# Designing a minibinder for a psyllid nucleoside-triphosphatase

How does a small helical protein grip a surface that mixes charged side chains, greasy ones and exposed backbone? Covering nonpolar groups pays, but burying a polar group without a partner costs energy. That is the problem posed by this site on the cancer-related nucleoside-triphosphatase from Psyllidae.

Target sequence: MSGAGSKLNIILLTGDPGCGKTTLVHKAYQSLLSSGVKMEGFYTEEVRAGSQRSGFDVVLLNGGQRGPLARVTSTVAGPKVGKYTVDLKSFESLVLPILSPERLNSCQVLILDEIGKMELFSKPFESAVHKVFQSPQVILATVPTRGSSLVEKLKFQAGPNLIRVHPGNRDTLVEEIKKKLMLQIKT

Starting binder, 66 residues: QLSSFSPEELEIIRGAGANFLEWFSEKVAEEAAKQGGDPAKVKFSADDLDIMAFFPRYMRERLARQ

The predicted pose of the binder on its target:
Amino acid sequence: MSGAGSKLNIILLTGDPGCGKTTLVHKAYQSLLSSGVKMEGFYTEEVRAGSQRSGFDVVLLNGGQRGPLARVTSTVAGPKVGKYTVDLKSFESLVLPILSPERLNSCQVLILDEIGKMELFSKPFESAVHKVFQSPQVILATVPTRGSSLVEKLKFQAGPNLIRVHPGNRDTLVEEIKKKLMLQIKT
Amino acid sequence: QLSSFSPEELEIIRGAGANFLEWFSEKVAEEAAKQGGDPAKVKFSADDLDIMAFFPRYMRERLARQ
């Protein structure tokens, strides 16, 4: 099981909503990009209607393509999380292609923000996460403080690279994360 | 036997153990508070039991690779 022995190639950021995980991922991404690192992945972004949060988008790293992950007012059917309806077709159409072997062949760091409840309603995404985490792929990912069985198992497997993010430490973690990732891609 | 593990493998093993123990002790405390306060009598959900069964299997698999 060649990929199972290299969990140091994975950094997993956990923490409560709003603690700064996505901001930290953005900062790490920009720092790696300025160093010429080839990356694939996505992050999630809050969408607002005025002062009210109306949903979340998935935004791809390369090219900035985006689409709904979830909405309060939805024109499509889908699983519900609180007042949000998950748009599985939008999510899958954006994310599954970047997880293909062809795209990952030249990917030095894969960024997944977030492997969370909404995203894991997608069974194809769940399957792709299983496969990628068993591979030698270098990964930076975020997960909720409490997640599904898959997420909790990933936290155990991340070992020393499970990092709890909170407002008190998030500004100091960028260099640590970059250093860890750079060490893994140079080998 | 232990000397055959690389420093990286030992870090992974030790870290996985630490992460599981933290999860488990938080889970027990949380469920005990919900279920009347006795940690010895906590009943776990099917998902929690699946997580608990996974950990020793994962550790056995990693140790067997040496």

None of these binders has been made or tested; all structures and binding effects are predicted. Each step applies its swaps to the baseline, the best design so far.

## Step 1: F20Y and Y58L

Is there any binding benefit from F20Y with Y58L?

Prediction: None. The pair is a large liability.

In the baseline, the binder's Phe20 (helix 1) rests against target Phe156, and its Tyr58 (helix 2) against target Gln157. One ring gains a hydroxyl and the other becomes a branched chain. The variant cannot be placed reliably, so its contacts tell us nothing.

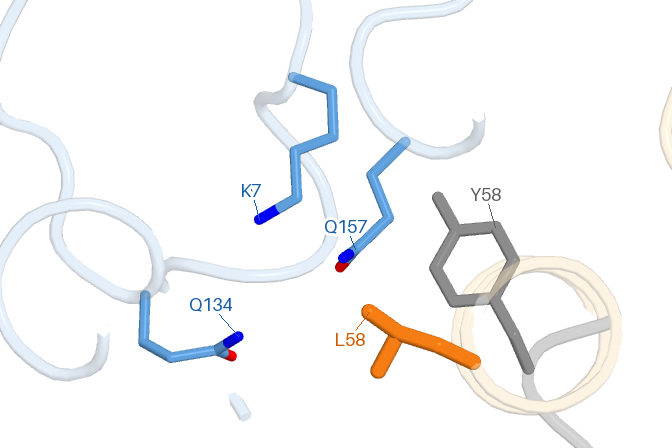
Y58L overlaid on the baseline pose near target Lys7, Gln134 and Gln157, with the old side chain gray, the new one orange and target residues blue. The close-ups each come from a single predicted structure, whose polar contacts are dashed; only those that persist from model to model count as bonds in the text.

## Step 2: F20E and F55V

Would F20E with F55V count as affinity maturation?

Prediction: No, it erodes affinity severely.

Binder Phe20 leans on target Phe156, which Phe55 of helix 2 only grazes. No dependable pose emerges after the swaps. Trading one ring for a charge and shrinking the other plausibly spoils the nonpolar surroundings of Phe156.

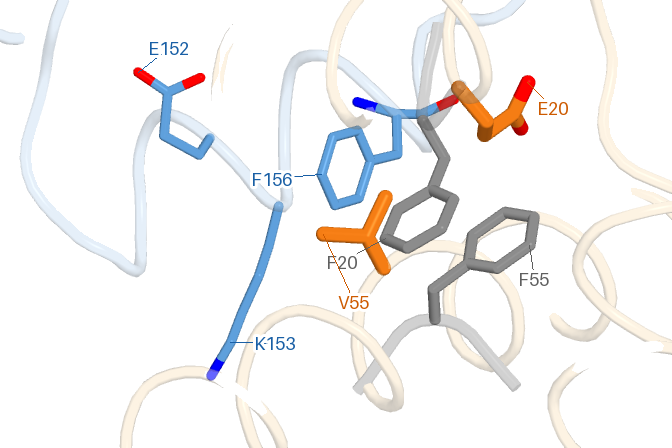
F20E and F55V overlaid on the baseline pose, with target Glu152, Lys153 and Phe156.

## Step 3: E8K and E22R

Do E8K and E22R impair binding?

Prediction: No, binding is left about the same.

Both reverse charges on helix 1. Binder Lys8 touches target Leu8 as the glutamate did. Binder Arg22 gives up a salt bridge with target Arg164 and lies against it, like charge beside like. That bridge appears dispensable here, but the baseline stays.

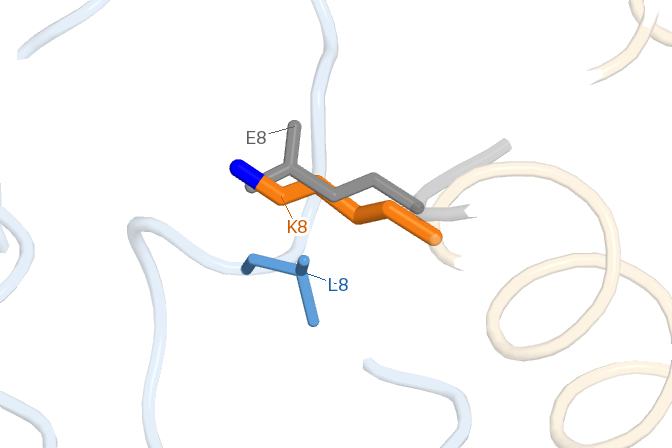
E8K beside target Leu8.

## Step 4: D47T and R62S

What do D47T and R62S do to binding?

Prediction: Decline, and a steep one.

Both sit on helix 2. Binder Asp47 has no lasting target contact, whereas Arg62 hydrogen-bonds to the backbone of target Gly5. Serine is probably too short to replace it, but the variant's pose is uncertain and either swap could be responsible.

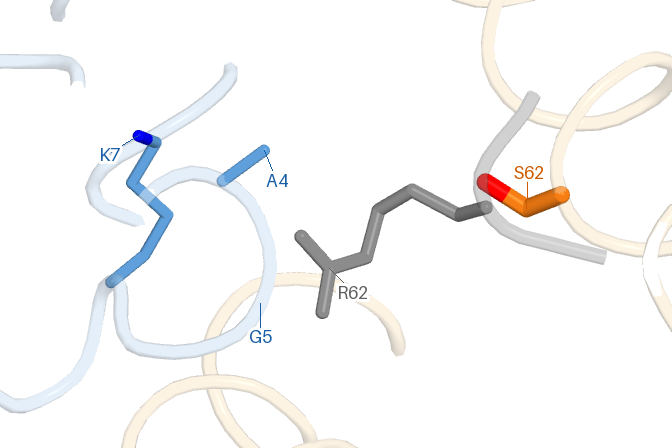
R62S overlaid on the baseline pose, with target Ala4, Gly5 and Lys7.

## Step 5: E11K and G15Q

Are E11K and G15Q deleterious to binding?

Prediction: Yes, strongly so.

On helix 1, Glu11 skims target Leu8 and Pro160, and Gly15 skims Gly159 and Pro160. Both replacements press on Pro160, and Gln15 on Gly159 too. Binder Phe55 gains contact with target Phe156, while binder Glu8 leaves target Leu8. Added bulk against this loop may nudge the helix out of place.

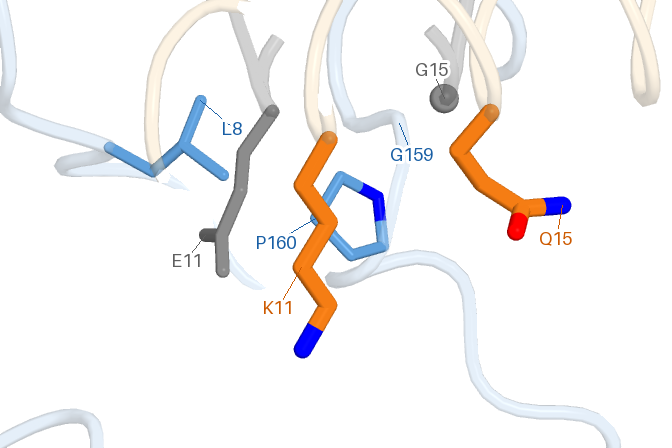
G15Q and E11K with target Leu8, Gly159 and Pro160.

## Step 6: F55A and R62M

Do F55A and R62M bring any binding benefit?

Prediction: None. They are a serious liability.

Binder Ala55 loses the ring's light touch on target Phe156. Met62 has no side-chain donor for the backbone of target Gly5 and merely brushes Ala4. Either loss could matter.

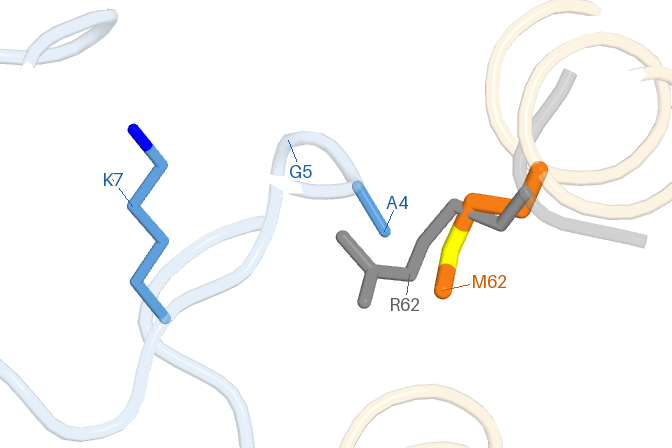
R62M with target Ala4, Gly5 and Lys7.

## Step 7: I51L and F54W

Are I51L and F54W affinity-maturing?

Prediction: Yes, they mature affinity.

On helix 2, Leu51 keeps isoleucine's contacts with target Ser149 and Glu152 but exchanges Phe156 for Lys153. Trp54 spreads a larger ring over the same Lys153, Phe156 and Gln157, and binder Phe55 settles onto Phe156.

Binder Trp23 leaves target Glu152, and binder Asp50 loses its hydrogen bond to Ser149 and salt bridge with Lys153. Better packing apparently outweighs these losses. Both swaps enter the baseline.

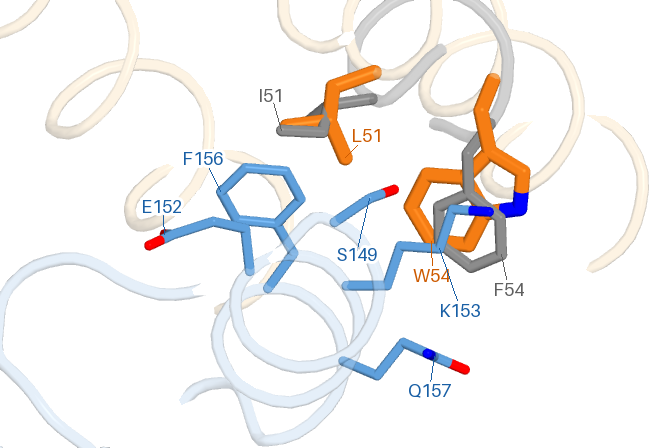
I51L and F54W with target Ser149, Glu152, Lys153, Phe156 and Gln157.

## Step 8: A16S and E26W

Do A16S and E26W impair binding?

Prediction: No, they improve it.

On helix 1, Ala16 only grazes target Phe156 and Gly159; serine adds a hydroxyl that bonds to the Phe156 backbone. Trp26 abandons glutamate's salt bridge with target Arg164 and lies against Arg146, a natural partner for an aromatic ring.

Binder Glu11, Trp23 and Leu51 gain contact with target Pro160, Glu152 and Phe156, respectively. Binder Ile12 leaves target Lys7, and Arg146 loses both a repulsion from binder Lys27 and a salt bridge with Glu30. We cannot divide the credit, and both swaps are kept.

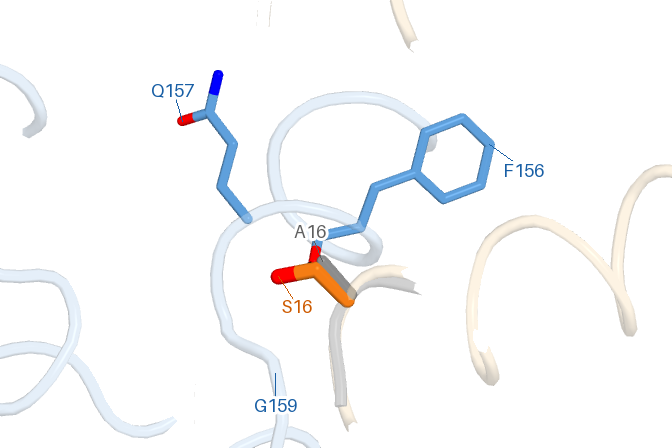
A16S with target Phe156, Gln157 and Gly159.

## Step 9: F5H, E11A and P56A

What verdict describes binding after F5H, E11A and P56A?

Prediction: Improvement.

Binder positions 5, in a loop, and 56, in helix 2, make no steady target contact before or after. Ala11 touches target Pro160 more lightly than glutamate did. The contacts do not explain the gain, though replacing proline may steady the helix. All three join the baseline.

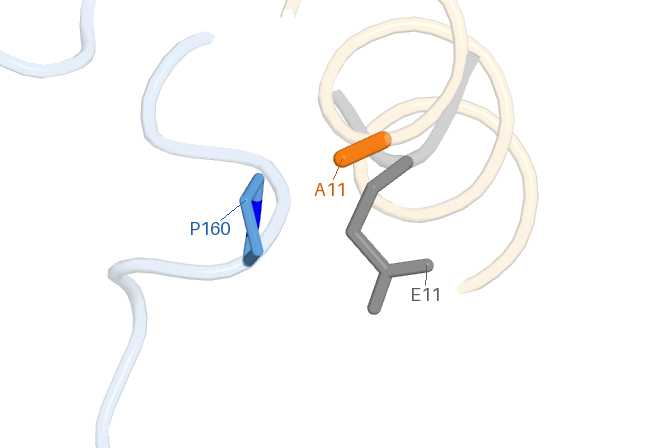
E11A beside target Pro160.

## Step 10: E9R and Y58T

Is E9R with Y58T deleterious?

Prediction: Yes, it is.

Binder position 9, on helix 1, stays clear of the target. Thr58 meets target Phe156, whereas tyrosine met Gln157. Phe156 also gains binder Ser16, Trp54 and Met59 as packing partners but loses Asn19, Trp23 and Leu51, perhaps a poorer arrangement. The baseline stands.

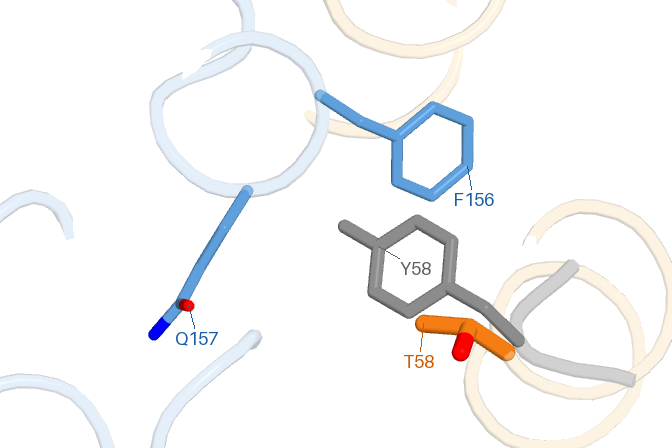
Y58T with target Phe156 and Gln157.

## Step 11: W26G and R62Y

Is any binding benefit gained from W26G and R62Y?

Prediction: None. They are a liability.

Binder Gly26 has no ring to offer target Arg146, and glycine tends to loosen helices. Tyr62 fails to keep arginine's bond to the target's Gly5 backbone. Two contacts vanish, and neither position finds a replacement.

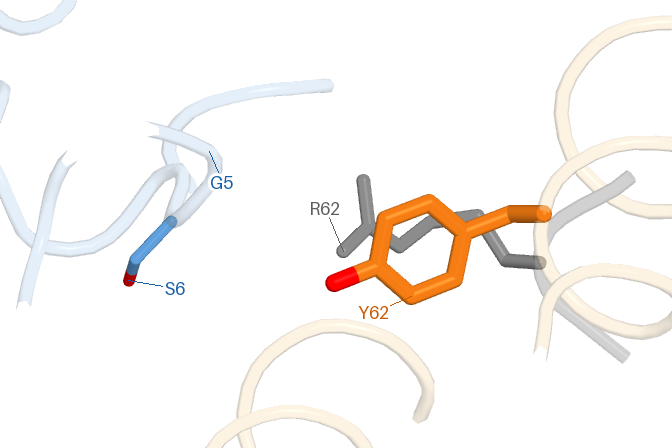
R62Y with target Gly5 and Ser6.

## Step 12: N19D and F20R

Would N19D with F20R mature affinity?

Prediction: No, it erodes affinity sharply.

Binder Asn19, on helix 1, hydrogen-bonds to the backbone of target Lys155 and Gly159 and nestles against Phe156 and Leu162. Aspartate lacks its amide donor, while Arg20 replaces a ring beside Phe156 with a charge. Both are plausible costs, but there is no trustworthy pose to check.

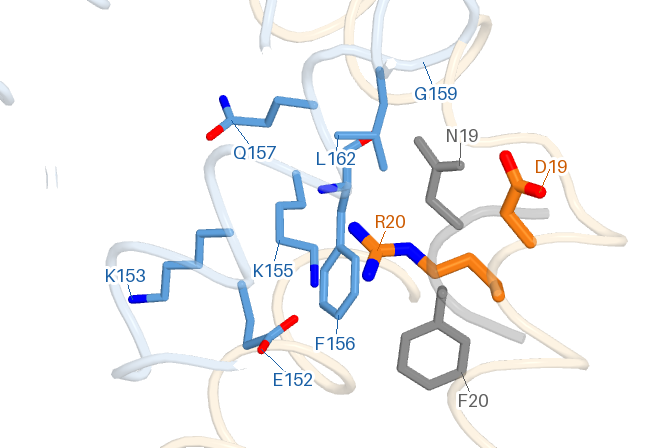
N19D and F20R overlaid on the baseline pose, with target residues including Lys155, Phe156, Gly159 and Leu162.

## Step 13: W26G and Y58F

Does W26G with Y58F impair binding?

Prediction: Yes, binding is impaired.

Binder Phe58 preserves tyrosine's contact with target Gln157, and Trp54 picks up Phe156, but Gly26 scarcely reaches target Arg146. Since W26G also features in step 11, losing tryptophan is the likelier cause, although the missing hydroxyl may contribute.

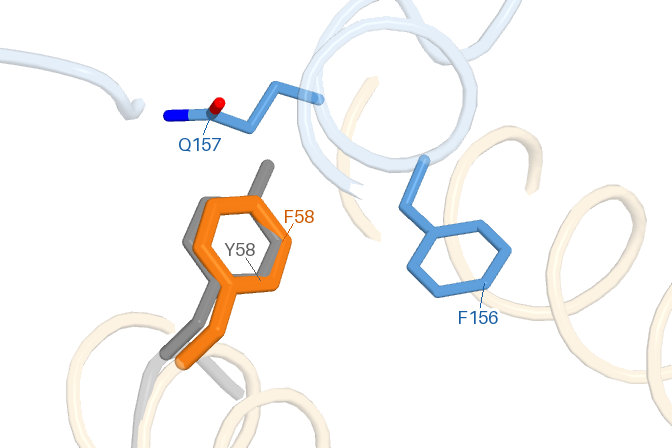
Y58F with target Phe156 and Gln157.

## Step 14: E8K, G15Y and W54L

How does binding respond to E8K, G15Y and W54L?

Prediction: Collapse.

The baseline has binder Glu8 on target Leu8, Gly15 close to Gly159 and Pro160, and Trp54 across Lys153 and Gln157. The variant finds no convincing pose. E8K was tolerated in step 3, so suspicion falls on crowding at 15, lost ring surface at 54, or both.

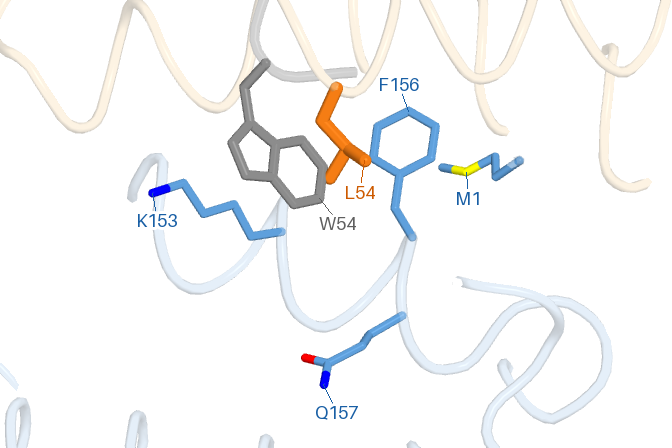
W54L with target Met1, Lys153, Phe156 and Gln157.

## Step 15: F55P and R65P

Are F55P and R65P deleterious?

Prediction: Yes, severely.

Binder Pro55 still touches target Phe156, but proline may distort helix 2, and Trp54 loses target Gln157. In the binder's tail, Pro65 forfeits arginine's hydrogen bond to the target's Gly5 backbone. Target Lys7 gains a salt bridge with binder Glu9 and contact with Ile12, and binder Asp50 again bridges to Lys153, yet these do not compensate.

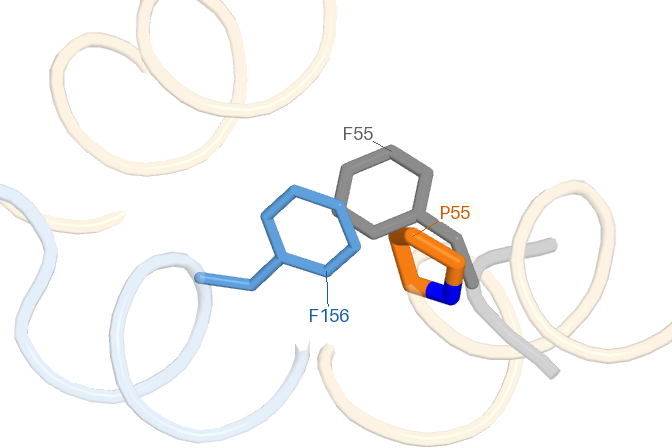
F55P beside target Phe156.

## What this target wants

The best design comes from step 9 and carries F5H, E11A, A16S, E26W, I51L, F54W and P56A. It is predicted to bind far better than the start, with a confidently modelled interface.

Final binder: QLSSHSPEELAIIRGSGANFLEWFSWKVAEEAAKQGGDPAKVKFSADDLDLMAWFARYMRERLARQ

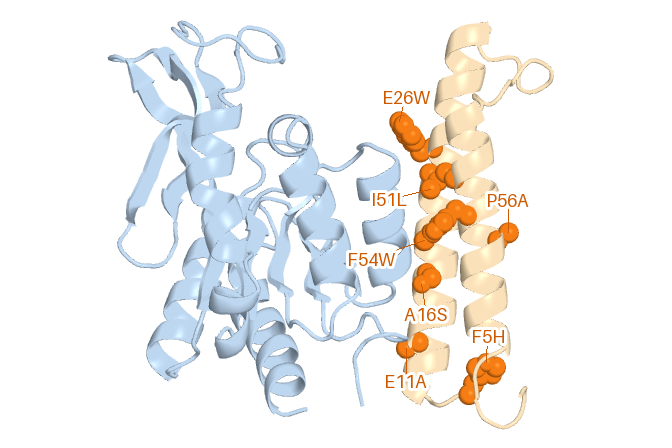
The final complex, with the target pale blue, the binder pale orange and side chains that differ from the start as orange spheres.

Because the swaps came in groups, preferences at single positions are inferences. The predictions favor a nonpolar cluster around target Phe156, built from binder Phe20, Trp23, Leu51 and Phe55. They also favor broad rings against long polar side chains: binder Trp54 on target Lys153 and Gln157, Tyr58 on Gln157, and Trp26 on Arg146.

Exposed target backbone suits hydrogen-bond donors: binder Ser16 for Phe156, Asn19 for Lys155 and Gly159, and Arg62 and Arg65 for Gly5. At the edge, binder Glu8 and Ile12 cover target Leu8. Salt bridges seem more negotiable, including the surviving one between binder Glu22 and target Arg164.

The predictions argue against bulk at binder position 15, glycine at 26, proline in helix 2, and replacing Phe20, Phe55 or Arg62. Extra contacts alone are not enough; the favored designs keep the nonpolar cluster and the backbone hydrogen bonds together.